# An antibody against a cupredoxin-like domain

The starting design is an antibody Fv that sits across several strands and adjoining loops of an EfeO-type cupredoxin-like domain-containing protein from Kribbella.

Starting design: VH: EVQLQESGPSLVKPSQTLSLTCSVTGDSITRYNWSWIRKFPGNKLEYMGYINPRGDTYYHPSLKSRISITRDTSKNQHYLQLSSVTTEDTATYYCANYSYIYWGEGTLVTVSA VL: DIVLTQSPATLSVTPGDSVSLSCRASQSVKKMLHWYQQKSHESPRLLIKYASILVSGIPSRFSGSGSGTDFTLSINSVETEDFGMYFCQQSLRFPYTFGGGTKLEIK

Target: MATGVVVVGSTPASAHKAGHVSVKSSLKVRPPLLKRPRVRCHESGAIVVITLRNRSRTALHFEVRLSAGEYQEALPVMLLPRGTDSVEFHGVPDGSYLTEVLNDVGEYVADRRFRVSCNAAPAPADHRRTES

In silico complex, binder last:
């Protein structure tokens, strides 16, 4: 009996949501729509806004990751059914980024590349990252 | 149900390359990010790195010159190679998916002359 | 690297006691903090994700709290199967790091 939220097999046409499986189920969860990242340059560093639309009829939890070279940060987001919401990353350095989106069972469900080209750095007086 | 099993040699000599396989059943490895984690004697855990479905890899900086994570989607396996090992690499090695819901059983690798 | 410091190193308790385990991060990890249990001869098991979300199938006597730098795992009325190691782990920034662990043992 197939159950859960993870789609097993090839892309969506075959699945139910989840990894418990088998049987009759058409409980398939559509991947979220990952909109084009928006970059706002700010004197304390770039602000990157990642917007997702939940195309499912159930509330879903996602993890959004940004990575460029050795830089990487991640934030969770919960989306209401058919809802749209955003997460914001602050102090993002210039670079070429991959956005990755993982669902609640760790399935990789969307990605998008984009660039940050603000020439901005965090304001010198307020930059207190631990560098040890 | 997704299941993971590590395999490879239990004893490796210093300066050799440690090679481990993670075999995955119950789902395609192309759906997840896959991680390698090791536990040293004394219960210290280290996240070694991961590979995503695009084939991009992300490695712990202290290992970056010695580590390789690769995959073979036709065999539904992913692999760890760690070159130039020393006795400090003696540990139990685990494969896991990125969300850490699915873990392998772990395999102890001893590096000894 | 973000250092996670767990305390105490060892907790000796009697079944039925309620306990709290601490994890402190060297810099903010927001809510990207996860808790694992590892019993002897077993793989780690995820208990709590994102500081406070109980993983499906984990008993409700486990709960998590905190954000930023200070996090707590609580076990209400410890049962005999709960003895073992507990680790916190951050996933805000790579490399991801683990705390040194707390051993929960029978008194």
């Amino acid at each position: 009996m197939a159950t859960g939220v993870v789609v097993v097999g090839s892309t969506p046409a075959s699945a139910h949501k989840a990894g418990h499986v088998s049987v009759k189920s058409s409980l398939k969860v559509r991947p979220p729509l990952l909109k084009r990242p928006r970059v706002r340059c700010h004197e304390s560093g770039a602000i990157v806004v990642i917007t997702l639309r939940n195309r499912s009829r159930t509330a879903l939890h996602f993890e959004v990751r940004l990575s460029a070279g050795e830089y990487q940060e991640a934030l969770p987001v919960m989306l209401l059914p058919r809802g749209t919401d955003s997460v914001e990353f602050h102090g993002v350095p210039d670079g070429s980024y991959l956005t990755e989106v993982l669902n609640d069972v760790g399935e990789y469900v969307a990605d998008r590349r984009f660039r940050v080209s603000c020439n901005a750095a965090p304001a010198p007086a307020d930059h207190r990252r631990t560098e040890s | 149900e997704v299941q993971l099993q590590e395999s490879g040699p239990s004893l490796v000599k210093p300066s050799q390359t440690l090679s481990l396989t993670c075999s995955v059943t119950g789902d395609s490895i192309t759906r997840y990010n896959w991680s390698w984690i090791r536990k040293f004697p004394g219960n210290k855990l280290e996240y070694m790195g991961y590979i995503n479905p695009r084939g991009d890899t992300y490695y712990h900086p202290s290992l970056k010159s010695r580590i390789s994570i690769t995959r073979d989607t036709s065999k539904n396996q992913h692999y760890l190679q760690l070159s130039s090992v020393t006795t400090e690499d003696t540990a139990t090695y685990y494969c896991a998916n990125y969300s850490y819901i699915y873990w392998g059983e772990g395999t102890l690798v001893t590096v000894s002359a | 690297d973000i250092v996670l410091t767990q305390s105490p190193a060892t907790l000796s308790v009697t079944p039925g006691d309620s306990v709290s385990l601490s994890c402190r991060a060297s810099q903010s990890v927001k809510k990207m903090l996860h808790w694992y249990q590892q019993k002897s001869h077993e793989s780690p098991r995820l208990l709590i994700k994102y500081a406070s979300i109980l993983v499906s199938g984990i008993p409700s006597r486990f709960s998590g709290s905190g954000s930023g730098t200070d996090f707590t795992l609580s076990i209400n009325s410890v049962e005999t199967e709960d003895f073992g190691m507990y680790f916190c782990q951050q996933s805000l920034r790579f490399p991801y790091t683990f705390g040194g662990g707390t051993k929960l043992e029978i008194k």

All structures and binding changes here come from computer prediction, with no laboratory measurement. Numbering runs sequentially along each chain: H: and L: mark the antibody's heavy and light chains, and unprefixed residues are the target's.

The heavy-chain loops cover Leu98, Glu100, Leu102 and the Val105 to Tyr108 loop, with H:Arg54 reaching Asp111. The light chain follows the strand from Gln72 to Pro76, and both chains meet at Glu63 and Arg65. Each candidate is built from and compared with the template, the best design so far.

## CDR-H1 and the light-chain loops

Problem: What happens when H:Arg31→Lys in CDR-H1 joins L:Phe94→Ala and L:Tyr96→His in CDR-L3?

Solution: Predicted binding is stronger, and this candidate becomes the template. In a shifted pose, L:Ala94 adds a backbone hydrogen bond to Gln72, while L:His96 gives up the tyrosine's bonds to Arg65 and Gln72. H:Lys31 keeps the backbone bond to Tyr108 but here lacks the salt bridge to Glu107. Smaller side chains may let CDR-L3 settle closer, though no single substitution can take the credit.

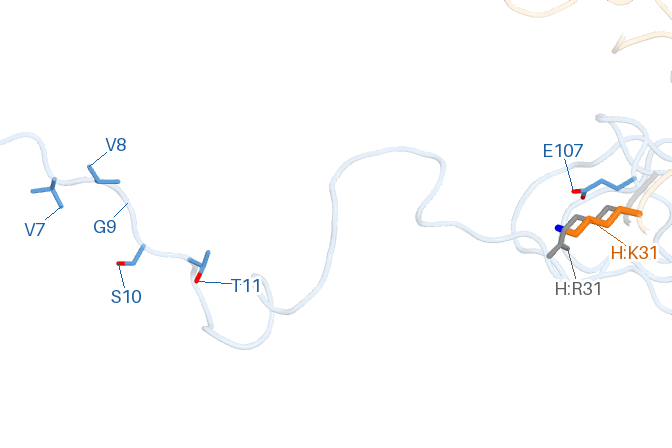
H:Arg31→Lys near Glu107 and Val7 to Thr11, with the old side chain gray, the new one orange and target residues blue. Here and below, any dashes link polar atoms that lie close in one sampled model; some don't hold up in repeat predictions, and the text doesn't count them.

Problem: How does L:Met32→Val in CDR-L1 fare?

Solution: Predicted binding is about the same, so the template stays. Methionine rests against Glu63 and Ala74 to Pro76, whereas the shorter valine only grazes the strand. That packing appears dispensable.

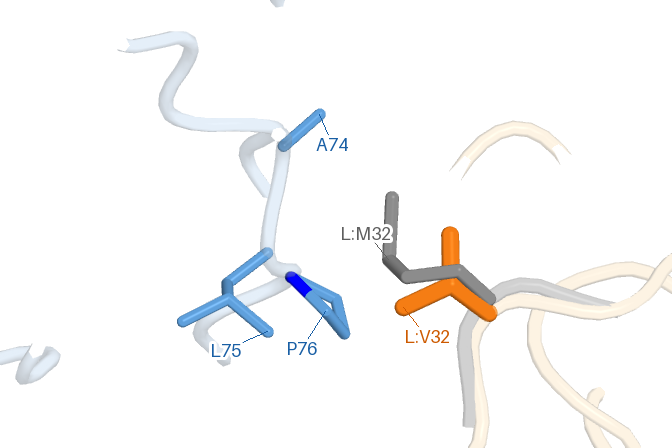
L:Met32→Val beside Ala74, Leu75 and Pro76.

Problem: What does H:Asn33→Ile do in CDR-H1?

Solution: The calculation favors it, and it is carried into the template. Asparagine hydrogen-bonds to Glu100 and touches Tyr108; isoleucine nestles among Arg65, Leu102 and Tyr108. Nonpolar packing plausibly outweighs the lost bond. The pose shifts, L:Lys49 loses its salt bridge to Asp104, and in this new template H:Lys31 pairs with Glu107.

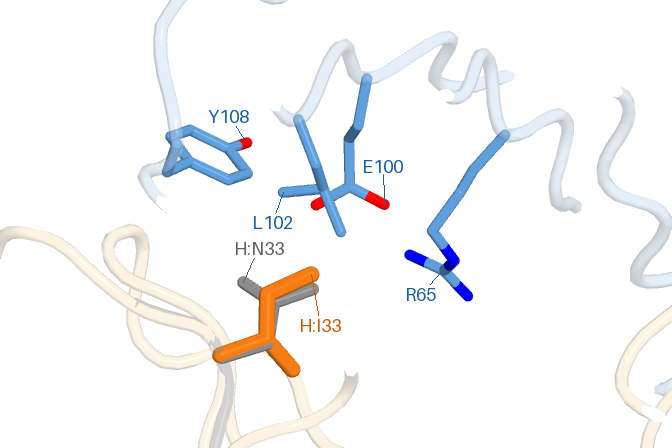
H:Asn33→Ile among Arg65, Glu100, Leu102 and Tyr108.

## The Leu98 patch and the Ala74 strand

Problem: What follows from H:Asn52→Tyr and H:Arg54→Asn in CDR-H2, with L:Ile53→Asp in CDR-L2?

Solution: Predicted binding is far weaker. H:Tyr52 keeps a bond to Glu100 and L:Asp53 finds Thr11, but H:Asn54 loses the arginine's packing against Leu98 and its salt bridge to Asp111. That loss is a plausible cause, although the other substitutions and a shifted pose may contribute.

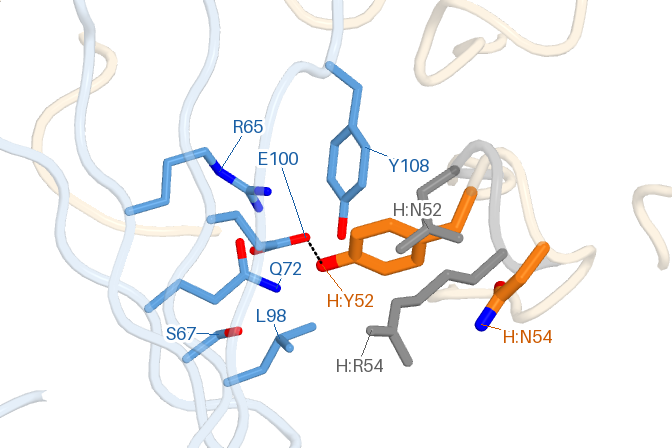
H:Asn52→Tyr and H:Arg54→Asn near Leu98, Glu100 and Tyr108.

Problem: Does L:Leu92→Asn in CDR-L3 change anything?

Solution: The calculation has no clear preference. The backbone bond to Ala74 persists, asparagine adds another bond to that backbone, and L:Lys30 pairs with Glu73. Exposed polar contacts may merely replace bonds to water.

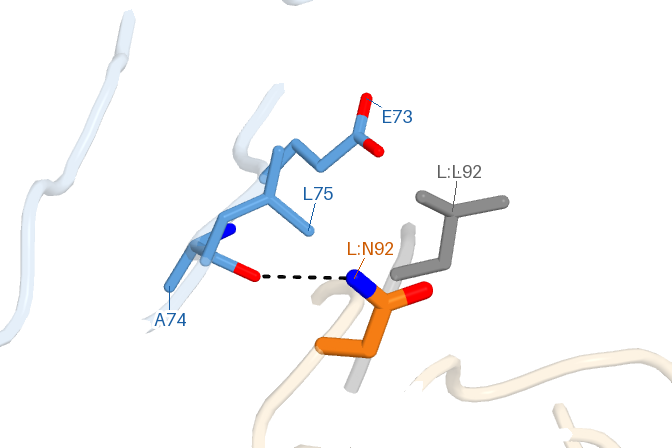
L:Leu92→Asn beside Glu73, Ala74 and Leu75.

Problem: How do H:Tyr32→Asp in CDR-H1 and H:Asn52→Ser and H:Arg54→Thr in CDR-H2 fare together?

Solution: By the model, this candidate is much less likely to bind. Aspartate loses the ring's packing against Gly106 and Glu107 and brings negative charge toward an acidic loop. Serine still bonds to Glu100, and threonine touches Leu98 but misses Asp111. Suspicion again falls on the missing arginine, without isolating it.

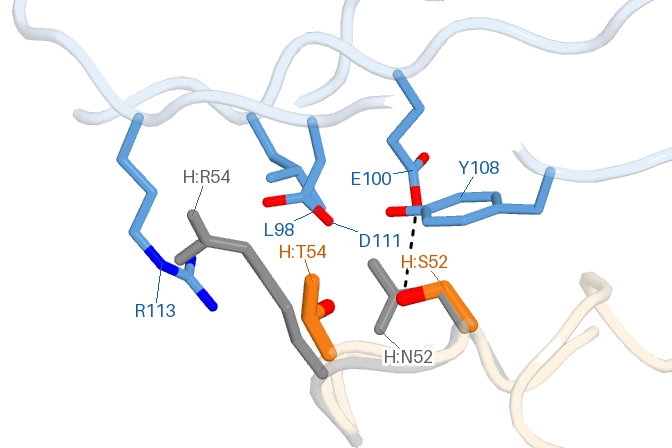
H:Arg54→Thr and H:Asn52→Ser near Leu98, Glu100, Asp111 and Arg113.

## Around Glu63 and Glu73

Problem: What comes of H:Tyr98→His in CDR-H3, L:Tyr50→Phe in CDR-L2 and L:Leu92→Lys in CDR-L3?

Solution: Predicted binding holds level. Histidine keeps the bond to Arg65 but loses packing there and on Leu102. Phenylalanine, lacking a hydroxyl, touches Glu63 without bonding to it. Lysine adds a salt bridge to Glu73 and contact with Leu75, so gains may offset losses.

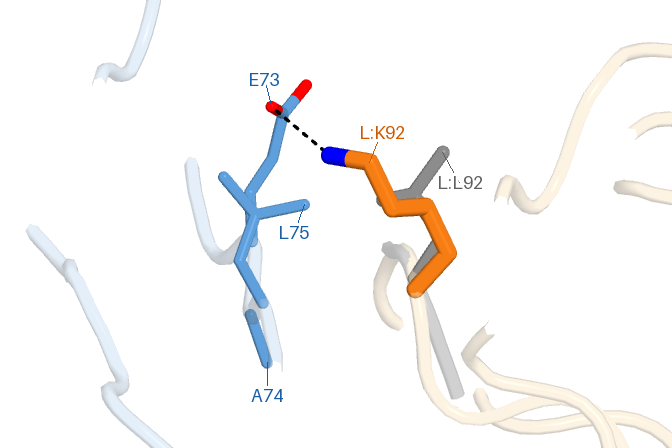
L:Leu92→Lys alongside Glu73, Ala74 and Leu75.

Problem: What is the effect of L:Ser91→Asn in CDR-L3?

Solution: The model finds binding about equally likely. Serine only brushes Ala74, while the longer asparagine hydrogen-bonds to Glu63, to no evident benefit.

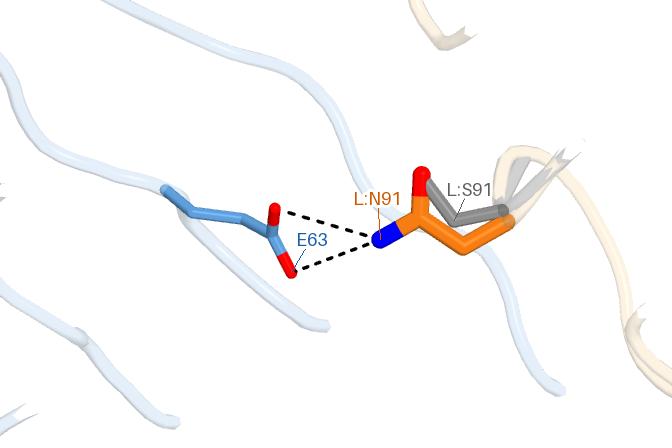
L:Ser91→Asn with Glu63.

Problem: And L:Arg93→His, in the same loop?

Solution: It is neither favored nor disfavored by the calculation. Histidine still leans on Glu73 but forms no salt bridge, suggesting that this charge pair contributes little.

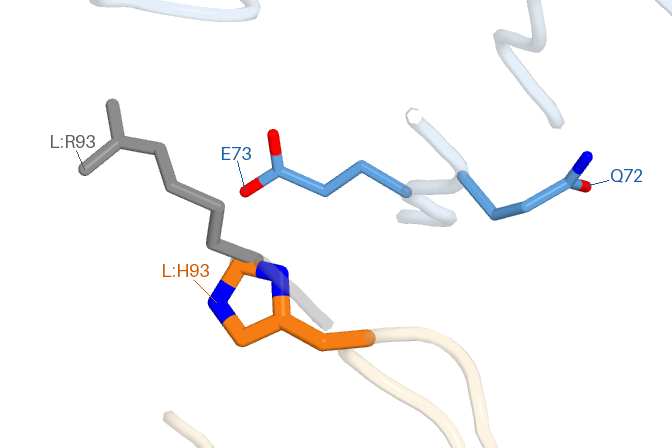
L:Arg93→His beside Gln72 and Glu73.

Problem: What if H:Asn97→Arg in CDR-H3 accompanies L:Lys30→Ile in CDR-L1 and L:Leu92→Phe in CDR-L3?

Solution: Predicted binding scarcely moves. Arginine bonds to the backbone of Val105, which the asparagine only skims, and phenylalanine lies against Glu73 and Leu75. Position L:30 stays marginal. The Ala74 backbone bond survives again, which may explain the tolerance at L:92.

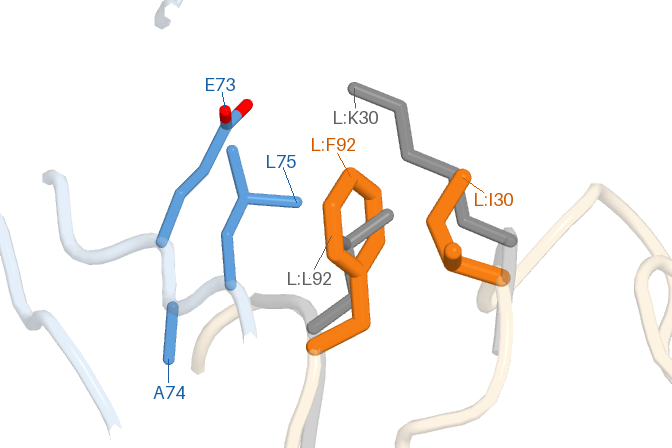
L:Leu92→Phe and L:Lys30→Ile near Glu73, Ala74 and Leu75.

## The rim and the Leu102 patch

Problem: How does L:Ile53→Tyr in CDR-L2 compare with the template?

Solution: The two are about even in predicted binding. Isoleucine grazes His61 and, after a shift in pose, tyrosine grazes Val8. The position seems too peripheral for either to matter much.

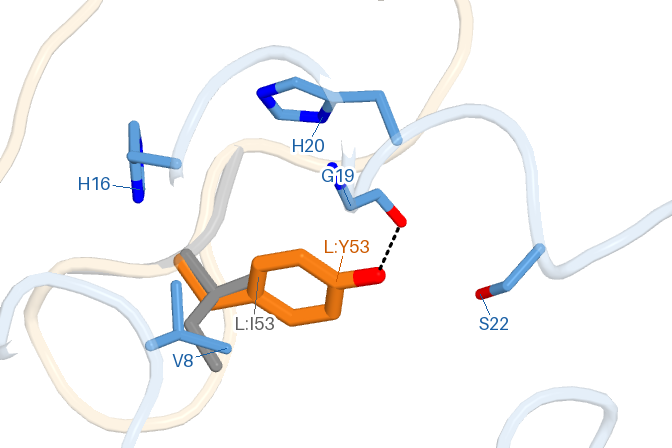
L:Ile53→Tyr with Val8, His16 and His20.

Problem: What does H:Ile33→Tyr do in CDR-H1?

Solution: The calculation strongly disfavors it. Tyrosine gains hydrogen bonds to Arg65 and Glu100 but loses the packing against Tyr108. Meanwhile H:Asn52 loses its own bond to Glu100, and H:Arg54 no longer presses against Asp111. The large ring probably disturbs its neighbors at a site that suits compact isoleucine.

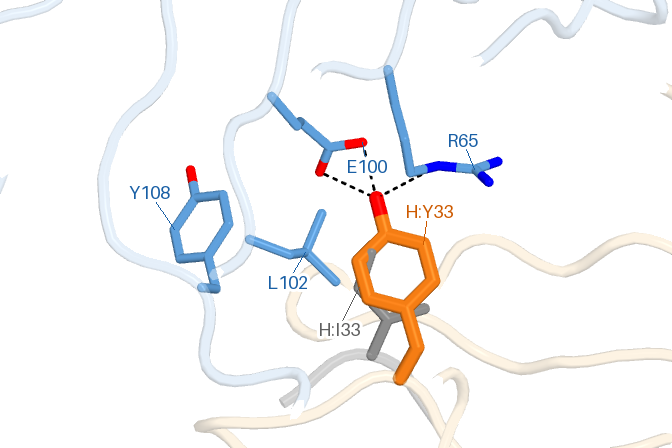
H:Ile33→Tyr amid Arg65, Glu100, Leu102 and Tyr108.

Problem: What results from H:Tyr32→Gln in CDR-H1, with L:Lys30→Leu and L:Met32→Asn in CDR-L1?

Solution: Predicted binding is essentially unchanged. Unlike the earlier aspartate, neutral glutamine preserves packing against Gly106 and Glu107, and it bonds to the Val105 backbone. L:Asn32 trades methionine's packing for a bond to the Ala74 backbone, while L:Leu30 remains at the fringe.

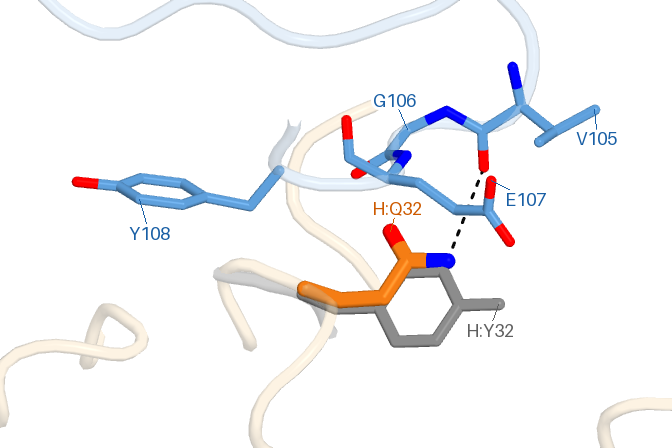
H:Tyr32→Gln by the loop from Val105 to Tyr108.

Problem: Does H:Ser99→Gly in CDR-H3 matter?

Solution: By the model, binding is about as likely as before. Serine makes only glancing contact with Leu102 and Gly106, and glycine makes no lasting contact, so there is apparently little to lose.

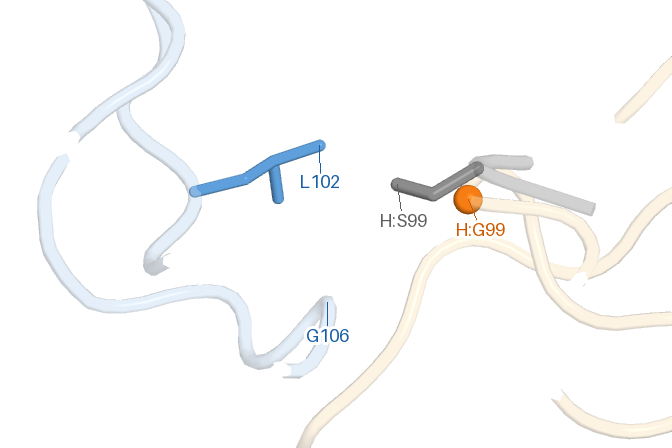
H:Ser99→Gly near Leu102 and Gly106.

## The central strands and the Tyr108 loop

Problem: How do H:Tyr102→His in CDR-H3, L:Tyr50→Asn in CDR-L2 and L:Arg93→Gly in CDR-L3 combine?

Solution: The calculation puts them on a par with the template. Position H:102 stays at the edge of Val105, asparagine loses the Glu63 bond and most contact with Pro76, and glycine lets go of Glu73. The contacts do not explain why these losses cost so little.

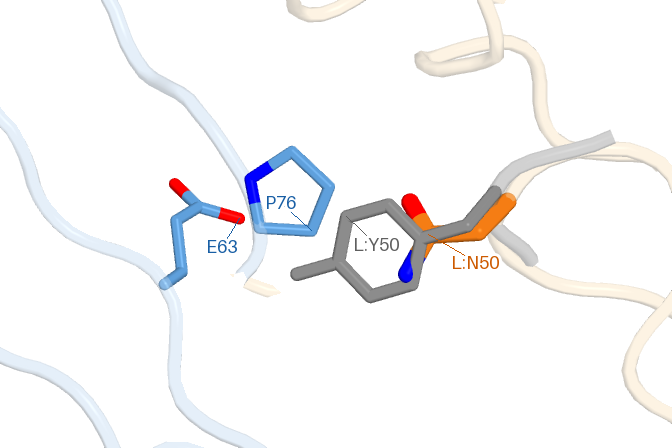
L:Tyr50→Asn with Glu63 and Pro76.

Problem: What about H:Tyr50→Glu in CDR-H2?

Solution: Predicted binding stays similar. Tyrosine both bonds to and lies against Arg65 and Gln72. Glutamate, in a shifted pose, keeps a bond to Gln72 and forms a salt bridge with Arg65, perhaps making up for the missing ring.

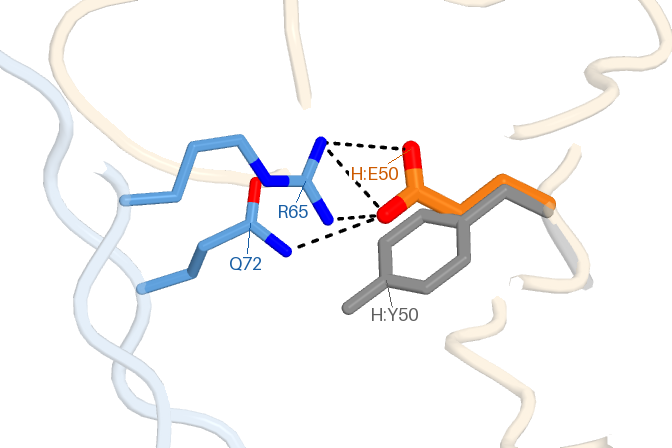
H:Tyr50→Glu beside Arg65 and Gln72.

Problem: What happens with H:Lys31→Arg in CDR-H1, H:Pro53→Ala in CDR-H2 and L:Arg93→Gly in CDR-L3?

Solution: Predicted binding is weaker. Arginine keeps the Glu107 salt bridge and Tyr108 backbone bond but loses lysine's packing, alanine still touches Tyr108, and glycine leaves Glu73. Since that glycine is tolerated in another combination, the heavy-chain substitutions are likelier causes, perhaps through loss of proline's rigidity.

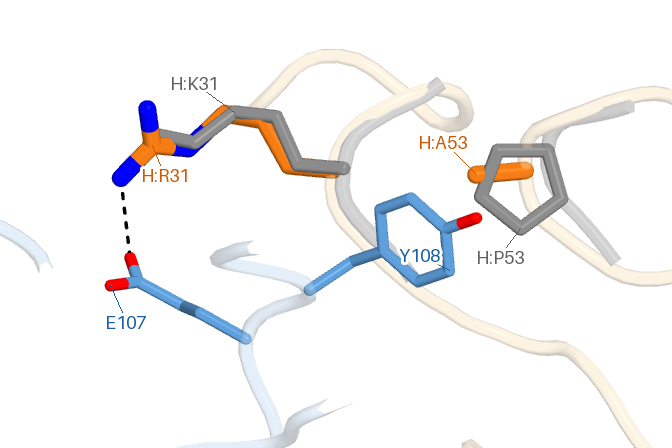
H:Lys31→Arg and H:Pro53→Ala near Glu107 and Tyr108.

## What this target wants

The best design is the third candidate, carrying H:Arg31→Lys, H:Asn33→Ile, L:Phe94→Ala and L:Tyr96→His. Its predicted binding is far stronger than the starting design's, and its interface is modelled with confidence.

Final design: VH: EVQLQESGPSLVKPSQTLSLTCSVTGDSITKYIWSWIRKFPGNKLEYMGYINPRGDTYYHPSLKSRISITRDTSKNQHYLQLSSVTTEDTATYYCANYSYIYWGEGTLVTVSA VL: DIVLTQSPATLSVTPGDSVSLSCRASQSVKKMLHWYQQKSHESPRLLIKYASILVSGIPSRFSGSGSGTDFTLSINSVETEDFGMYFCQQSLRAPHTFGGGTKLEIK

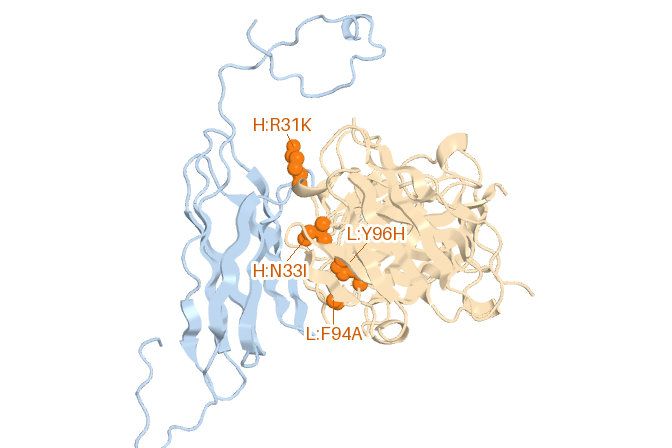
The whole complex, with the target pale blue, the binder pale orange and side chains that differ from the start as orange spheres.

The predictions most clearly favor a compact hydrophobic side chain at H:33, against Arg65, Leu102 and Tyr108. Evidence from combined substitutions also supports keeping H:Arg54 for Leu98 and Asp111, H:Pro53 against Tyr108, and a small hydrogen-bonding residue at H:52 for Glu100. Along Gly106 and Glu107, the favored design has lysine at H:31 and a sizeable neutral residue at H:32.

On the light chain, the predictions favor backbone bonds from L:92 and L:94 to Ala74 and Gln72, with alanine at L:94 and histidine at L:96 supported only as part of a group. Positions L:32, L:50 and L:91 to L:93 tolerate varied chemistry, and extra polar contacts there bring no predicted gain.

The calculations argue against a bulky ring at H:33 and, less certainly, against shortening H:Arg54, replacing H:Pro53 or placing an acid at H:32.